User: A flat protein surface that mixes aromatic rings, a greasy patch, scattered lysines and exposed backbone poses an awkward problem: a binder has to satisfy all of them at once. The target here is a bacterial gamma-glutamylcyclotransferase, and the binder is a 70-residue miniprotein. These are the sequences.
Target: MLYFAYGSNLNHFQMKKRCSGCKYIKKHYLKGYKLCFSHKTNQTIFGHANIVKDKSSKVNGALWNITKKDEKELDWYEGVDYDYYQKEYFKLNGKKVLFYIQNVYYLKKPNSTYLHTIIDGYKDCLLDINKLKKIISKYNINYKIKW
Starting binder: MPRHPSKEEVAEILRAYARQYERILAAEDFSEGDARALRESIQRLKDRAESDASPEELLRFMFEHYPDPN

Predicted structure:
């Protein structure tokens, strides 16, 4: 089945560790969404990658082929049973593509380890790092970023 | 991770997150306010890991406050 990653699962080392049956396909742009960083609650200083509807924007990401076992592993990491992320689908050439979003959220900056995992994922997938820089510039980052 | 982890398995995950945040705090230059908030988060992770909470309560705490997902 097809899976669209836009956060830390862009990182090939992490994705292969989480999902033993996964196969990287290609980079992909999801139109009509905008990348942000958020948390389900307002009680943390850090958040995680999220996308929200925005007609004029697109999200840089990647397509993976995953097994049913891999989907179960992702559901756990995304906290689906604890309502941290929710599962959504879009159609690509008549096929469903899984992705994870937070429907209720507060904007929160990413921590340094998490952001650098994403930065390496952008490099792994050959995504335009300048798009990520622009999003991150909207947050008050208090650590040095190694681009 | 196991689908139905033991209390000790979840507690060790919370301890691992606390160690990760300790490394971040030690390696990086935070404002005094952010450093204080991060120290408080580290202490909450440690306290919760050693509490009488059930595995389910520990997992809910983990995903509500300190996950490393997507």
């Amino acid at each position: 089945m097809l899976y669209f990653a836009y956060g830390s699962n862009l990182n090939h080392f992490q994705m292969k560790k989480r999902c033993s049956g996964c196969k990287y396909i290609k980079k992909h742009y999801l139109k009509g969404y905008k990348l942000c960083f958020s948390h389900k609650t307002n009680q943390t200083i850090f958040g995680h990658a999220n996308i929200v509807k925005d007609k004029s924007s697109k999200v840089n990401g990647a397509l993976w082929n995953i097994t049913k076992k891999d989907e179960k592993e992702l559901d756990w990491y995304e906290g689906v049973d604890y309502d941290y992320y929710q599962k959504e689908y879009f159609k690509l050439n008549g096929k469903k593509v899984l992705f994870y979003i937070q429907n209720v959220y507060y904007l929160k900056k990413p921590n340094s380890t998490y952001l650098h995992t994403i930065i390496d994922g952008y490099k792994d997938c050959l995504l335009d790092i300048n798009k990520l820089k622009k999003i991150i510039s909207k947050y008050n980052i208090n650590y040095k970023i190694k681009w | 991770m196991p689908r139905h982890p033991s209390k000790e398995e979840v507690a060790e995950i919370l301890r691992a997150y606390a160690r990760q945040y300790e490394r971040i705090l030690a390696a990086e230059d935070f404002s005094e306010g952010d450093a204080r908030a991060l120290r408080e988060s580290i202490q909450r992770l440690k306290d919760r890991a050693e509490s009488d909470a059930s595995p389910e309560e520990l997992l809910r705490f983990m995903f509500e406050h300190y996950p490393d997902p997507n």
How should I read the comparisons?

Advisor: As predictions. The structures and the changes in binding both come from a computational model judging predicted interfaces, not from measurements. Each mutant is compared with the working design, the best version so far, and replaces it only if it is predicted to bind better.

User: Start with E28R/L59S. In the starting design, the binder's loop residue Glu28 hydrogen-bonds target Ser112 and packs against target Tyr143, while helix residue Leu59 lies on target Tyr82. Where is this mutant predicted to land relative to the working design?

Advisor: Far below it, so the working design stays as it is. The model finds no placement it trusts for the mutant, so there are no new contacts to read. Arg28 reverses a charge and Ser59 removes greasy surface; either could hurt, and the pair can't be separated.

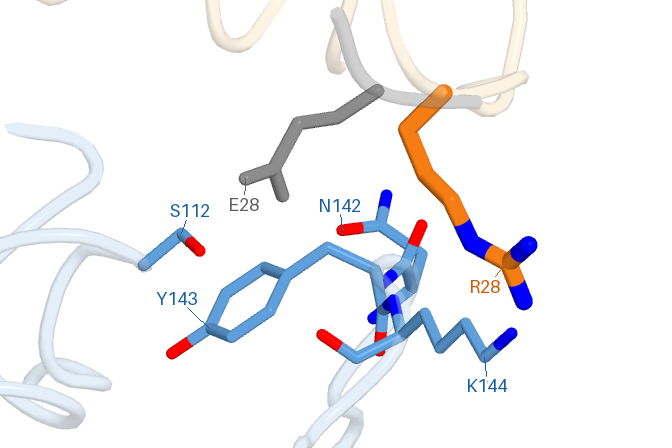
Close-up of E28R, with the old side chain in gray, the new one in orange and target residues, including Ser112 and Tyr143, in blue. Dashes in these pictures mark polar contacts in a single prediction; a bond that most other predictions lack is treated as absent in the text.

User: Next, D34S/P69A. Asp34, on the binder's second helix, forms a salt bridge with target Lys109. Pro69, near the binder's C-terminus, packs on target His48, Glu78, Tyr84 and Tyr85, and its backbone bonds to target Ser8 and Arg18. Does the mutant sacrifice predicted binding strength?

Advisor: Yes, predicted strength is sacrificed, and neither edit is kept. Ser34 only grazes target Ile45, and Ala69 keeps His48 and the two tyrosines but loses Glu78 and both backbone bonds. A likely factor is that serine has no charge to offer Lys109.

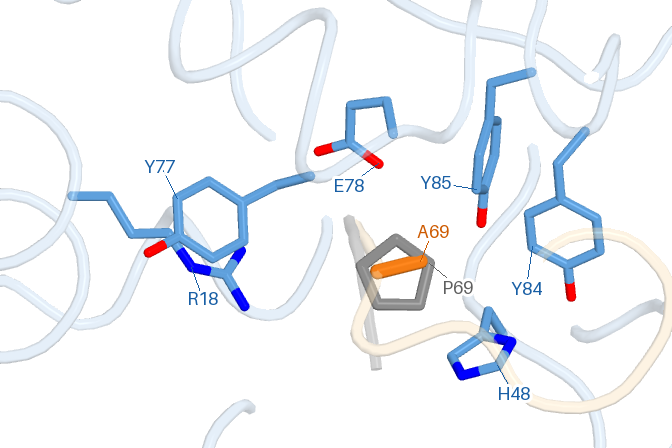
Close-up of P69A beside target His48, Glu78, Tyr84 and Tyr85.

User: Now L38Y/E64D. Leu38 packs on target Ile45 from the second helix. Glu64, on the third, bonds to target His39 through its backbone. True or false: this mutant is predicted to boost affinity for the target.

Advisor: False; predicted affinity goes down, and the working design is unchanged. Yet Tyr38 reaches both Ile45 and Phe46 of the target, Asp64 gains a salt bridge with target Lys40 and a backbone bond to Thr41, and the binder's Asp34 picks up a hydrogen bond to target Asn142. The contacts don't explain the drop.

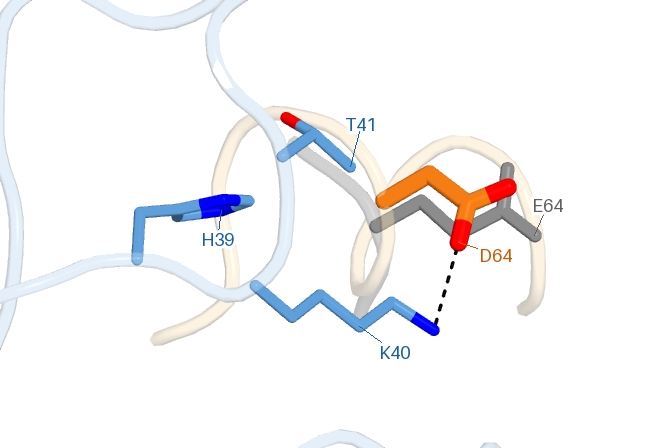
Close-up of E64D with target His39, Lys40 and Thr41.

User: Take R3M/D29P, two loop edits. Arg3 makes only slight contact with target Lys72, Glu73 and Trp76, and Asp29 only brushes target Asn142. Where is the mutant predicted to land?

Advisor: Above the working design, so both edits are carried forward. Met3 now packs firmly on Lys72, Glu73 and Trp76, and the backbone of Pro29 bonds to Asn142. Elsewhere, Asp34 also packs on target Ile45, while Pro69 loses its bond to Arg18. Methionine's uncharged side chain probably suits Trp76 better than arginine's, though the two edits share the credit.

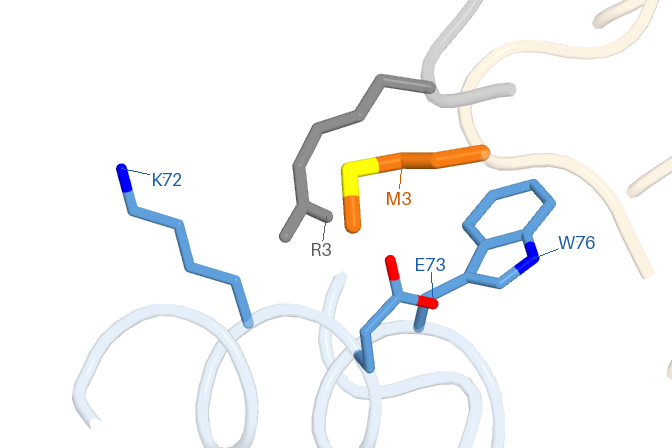
Close-up of R3M with target Lys72, Glu73 and Trp76.

User: Then P29I/L38R, on that new background. Pro29 has its backbone bond to target Asn142, and Leu38 now packs on both Ile45 and Phe46 of the target. Does this sacrifice predicted strength?

Advisor: Yes, a great deal of it is predicted to go, so Pro29 and Leu38 stay. The mutant has no reliable modelled placement. Putting a charged arginine against greasy Ile45 and Phe46 is a plausible cause, but Ile29 may contribute.

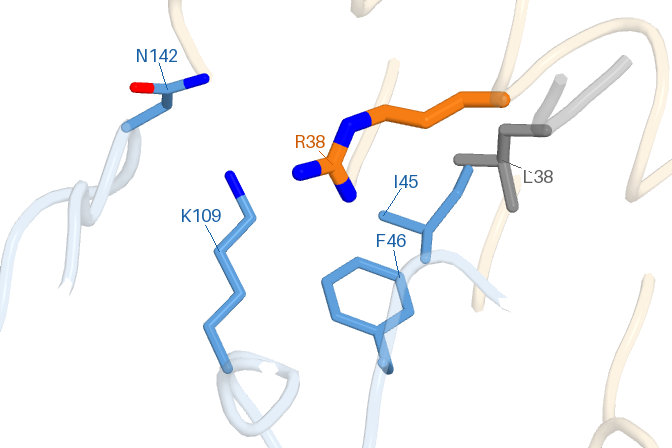
Close-up of L38R near target Ile45, Phe46, Lys109 and Asn142.

User: What about E28H/D34E? Glu28 still bonds to target Ser112 and packs on Tyr143. Asp34 packs on target Ile45 and holds its salt bridge with Lys109. True or false: predicted affinity goes up.

Advisor: False; it is expected to fall sharply, and both original residues remain. Again no trustworthy pose emerges. Glu34 keeps the negative charge but is longer, so size may matter there, while His28 gives up glutamate's full charge. The pairing leaves the blame open.

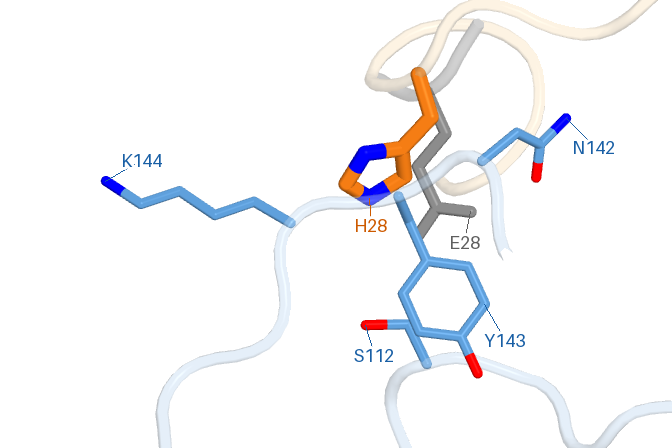
Close-up of E28H with target Ser112, Asn142, Tyr143 and Lys144.

User: E28N/F63Y changes the same loop position, with the same contacts, plus Phe63 on the third helix, which packs on target Gly79 and Tyr82. Where does it land in the predictions?

Advisor: Well below the working design, which stands. The model can't place this mutant with confidence either. Asn28 is shorter and uncharged, and Tyr63 adds a polar hydroxyl to a greasy contact; which matters more is unknown.

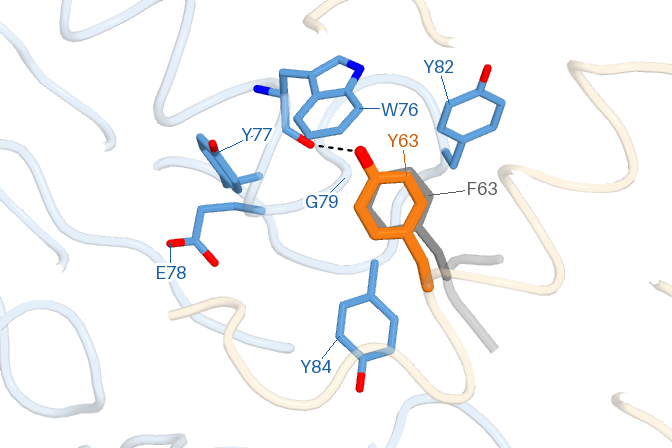
Close-up of F63Y with target Trp76, Gly79 and Tyr82.

User: H4E/F63L tries leucine at position 63 instead. Phe63 has the same contacts as before, and His4 scarcely meets target Trp76. Does the mutant sacrifice predicted strength?

Advisor: Yes, heavily, by the model's estimate, so His4 and Phe63 are retained. There is no dependable pose to inspect. Leucine is greasy but lacks an aromatic ring, which may count beside Tyr82. Glu4 can't be ruled out as the cause.

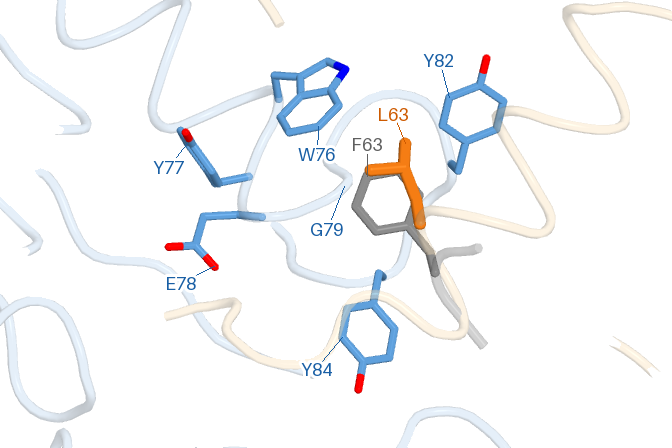
Close-up of F63L with target Trp76, Gly79 and Tyr82.

User: D34Q comes alone. Asp34 still packs on target Ile45 and pairs with Lys109. True or false: this single edit is predicted to boost affinity.

Advisor: False; predicted affinity drops by a large margin, and Asp34 stays. No confident placement comes back, but with one edit the loss belongs to this position. Glutamine is polar yet uncharged, so it can't form the salt bridge with Lys109, the likeliest reason.

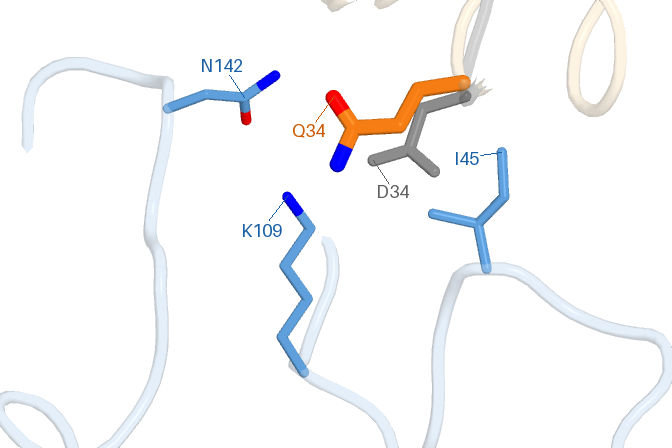
Close-up of D34Q with target Ile45, Lys109 and Asn142.

User: F30Y/D34R goes further at the same position, where Asp34's contacts are unchanged. Phe30, in the neighbouring loop, packs on target Ile45, Phe46 and Asn142. Where is the mutant predicted to land?

Advisor: Far below the working design, so neither edit is adopted. The modelled pose is too uncertain to read. Arg34 would set a positive charge near positive Lys109, which probably repels it. That leaves the effect of Tyr30 unresolved.

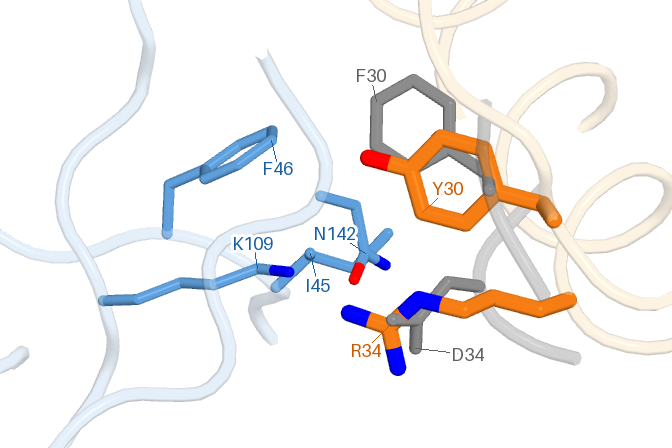
Close-up of F30Y and D34R with target Ile45, Phe46, Lys109 and Asn142.

User: Consider S41D/N70Q. Ser41, on the second helix, has no steady target contact. Asn70, the last residue, hydrogen-bonds target Tyr6, packs on Tyr6, Glu78 and Tyr85, reaches the backbone of Ala49 with its side chain, and uses its own backbone to bond to Ser8, Glu78 and Tyr114. Does this sacrifice predicted strength?

Advisor: No, predicted strength improves, and both edits join the working design. Asp41's side chain bonds to the backbone of target Ile45. Gln70 keeps its Tyr6, Glu78, Tyr85 and Tyr114 contacts, loses Ser8, and trades the backbone of Ala49 for that of Tyr100. Glutamine's extra length may help it reach there, but the gain can't be divided between the edits.

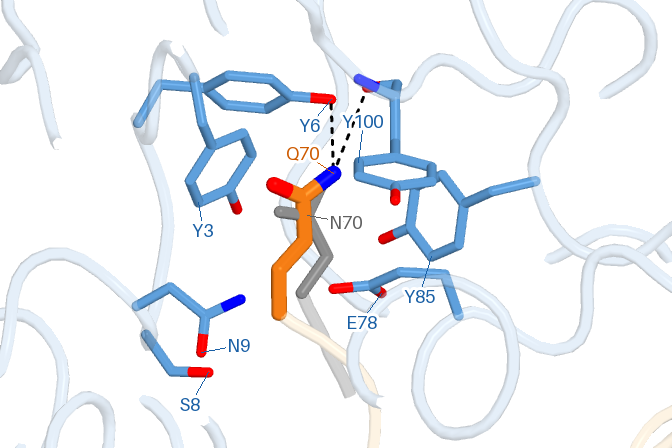
Close-up of N70Q with target Tyr6, Glu78, Tyr85 and Tyr100.

User: H65Y is another single edit. His65, on the third helix, bonds to target His39 through its backbone and to target Gln43 through its side chain. True or false: affinity is predicted to rise.

Advisor: True, predicted affinity goes up, and Tyr65 is carried forward. It keeps the backbone bond to His39 and exchanges the Gln43 hydrogen bond for packing on Thr41, Gln43 and Thr44. Next door, Glu64 gains a salt bridge with target Lys40. Tyrosine's larger ring probably covers more surface.

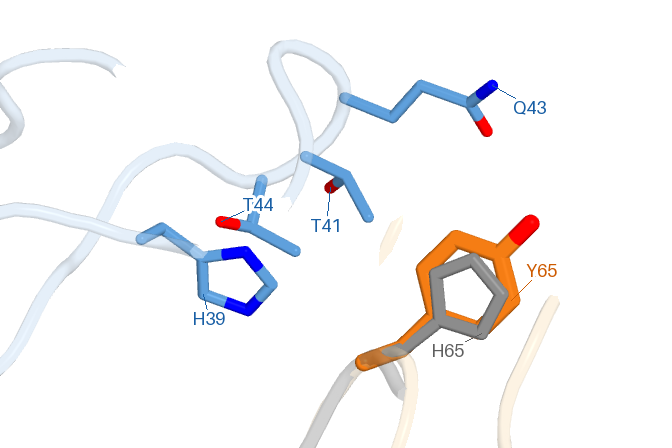
Close-up of H65Y with target His39, Thr41, Gln43 and Thr44.

User: Now E28Q/P69T. Glu28 currently hydrogen-bonds target Ser112 and Asn142 and packs on Tyr143. Pro69 packs on target His48, Glu78, Tyr84 and Tyr85, with backbone bonds to Ser8 and Arg18. Where does the mutant land?

Advisor: Far below the working design, according to the model, so both residues stay. Gln28 bonds to the backbone of target Asn142 and Tyr143 but loses Ser112. Thr69 gains Tyr77 but loses His48 and Arg18. Pro29's bond to Asn142 disappears too. Losing glutamate's charge may matter, though the edits aren't separated.

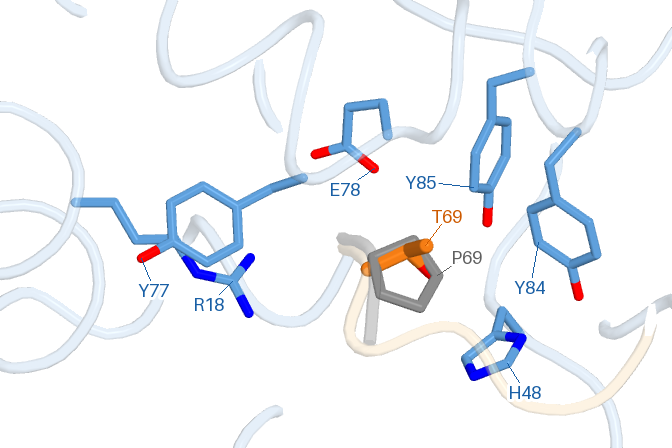
Close-up of P69T with target His48, Tyr77, Glu78, Tyr84 and Tyr85.

User: F63H/E64D edits two neighbours. Phe63 packs on target Trp76, Gly79 and Tyr82; Glu64 packs on target Lys40 and Thr41 and has a salt bridge with Lys40. Does the mutant sacrifice predicted strength?

Advisor: Yes, a large share of it is predicted to be lost, and the working design holds. His63 bonds to the backbone of Trp76 but no longer packs on its ring. Asp64 keeps the salt bridge, loses Thr41 and gains contact with His39. Met3 also comes off Trp76. Histidine's greater polarity is a likely handicap here, with Asp64's share unclear.

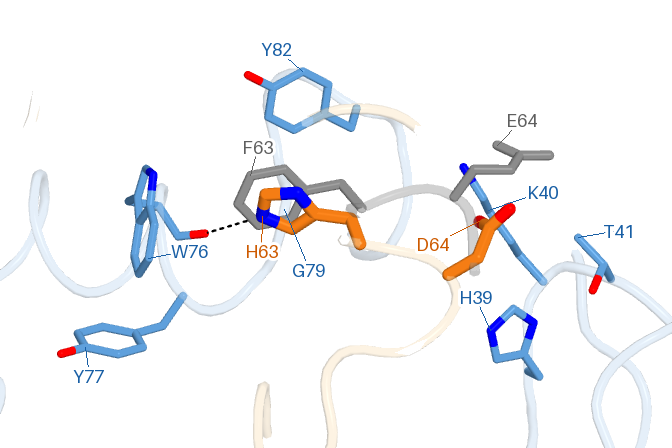
Close-up of F63H and E64D with target His39, Lys40, Trp76, Gly79 and Tyr82.

User: Y21I/D41L touches the first two helices. Tyr21 packs on target Phe46, and Asp41's side chain bonds to the backbone of target Ile45. True or false: this is predicted to boost affinity.

Advisor: False; predicted affinity falls steeply, and Tyr21 and Asp41 remain. Ile21 still packs on Phe46, but Leu41 makes no steady contact. Farther off, Asp34 loses its salt bridge with Lys109. Leucine's side chain can't hydrogen-bond as aspartate's does, which may be part of the cause.

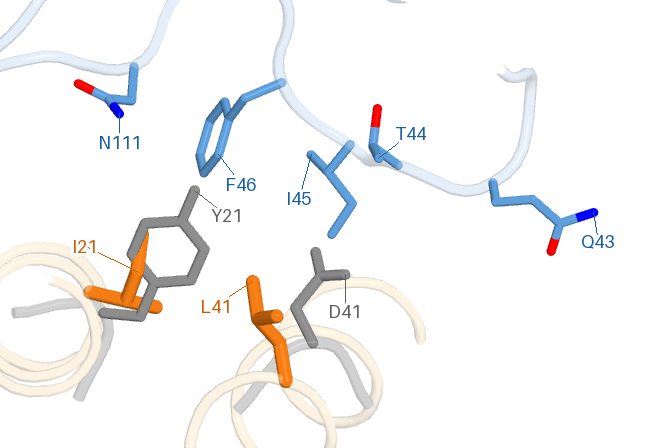
Close-up of Y21I and D41L with target Thr44, Ile45 and Phe46.

User: And A11V/E40R? Neither Ala11, on the first helix, nor Glu40, on the second, has a steady target contact. Where is this one predicted to land?

Advisor: Above the working design, so both edits are kept. Val11 and Arg40 still touch nothing steadily. Nearby, Asp41 now packs on target Thr44, and Arg44's side chain bonds to the backbone of target Gln43. Those small shifts hardly account for the gain, and its source is unclear.

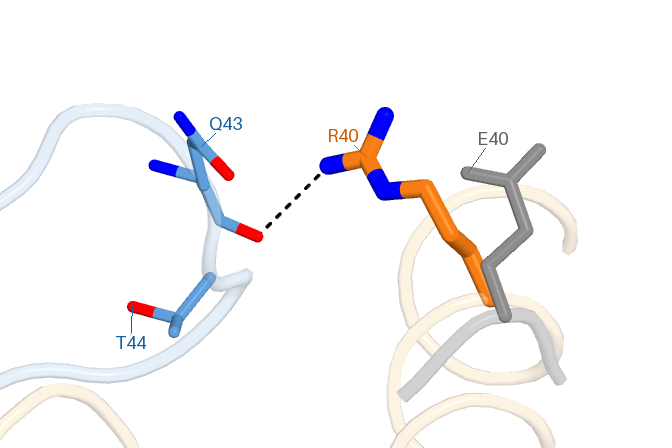
Close-up of E40R near target Gln43 and Thr44.

User: Which design is the overall best, then?

Advisor: This last mutant, carrying R3M, A11V, D29P, E40R, S41D, H65Y and N70Q. It is predicted to bind far better than the starting design, with a confident modelled interface.
Final binder: MPMHPSKEEVVEILRAYARQYERILAAEPFSEGDARALRRDIQRLKDRAESDASPEELLRFMFEYYPDPQ

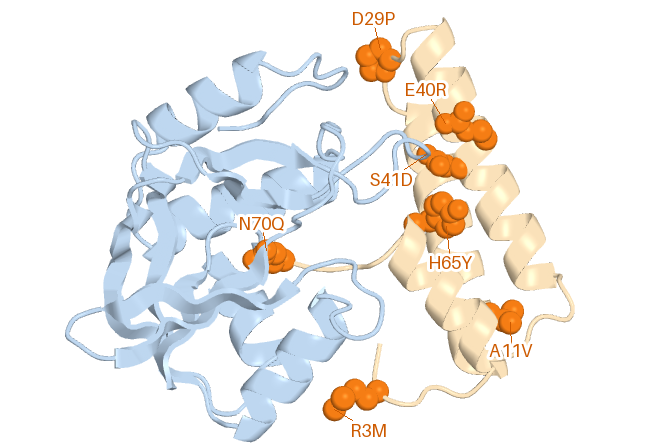
The whole final complex, with the target in pale blue, the binder in pale orange and the side chains that differ from the start as orange spheres.

User: So what does this target want from a binder?

Advisor: The predictions favor a short negative side chain at position 34, facing target Lys109. Asp34 is the best supported choice: glutamine fails alone, and serine, glutamate and arginine fail in pairs. They also favor Glu28 by target Ser112 and Tyr143, since arginine, histidine, asparagine and glutamine all do much worse, though always with a second edit.

Position 63 seems to want phenylalanine against Trp76, Gly79 and Tyr82; tyrosine, leucine and histidine each accompany a large loss. Leu38 suits greasy Ile45 better than arginine or, less severely, tyrosine, again in paired tests. Tyr65 earns its place alone, by packing on Thr41, Gln43 and Thr44.

At the C-terminus, keep Pro69 and a polar residue at 70, where Gln70 meets Tyr6, Glu78 and Tyr85. Met3 on Trp76, Pro29 by Asn142 and Asp41 by Ile45 are favored too, but each arrives with a partner. Avoid charge against the greasy patch, and positive charge near Lys109. Finally, don't trust contacts alone: E64D gains a salt bridge in one losing pair, and A11V/E40R improves without touching the target.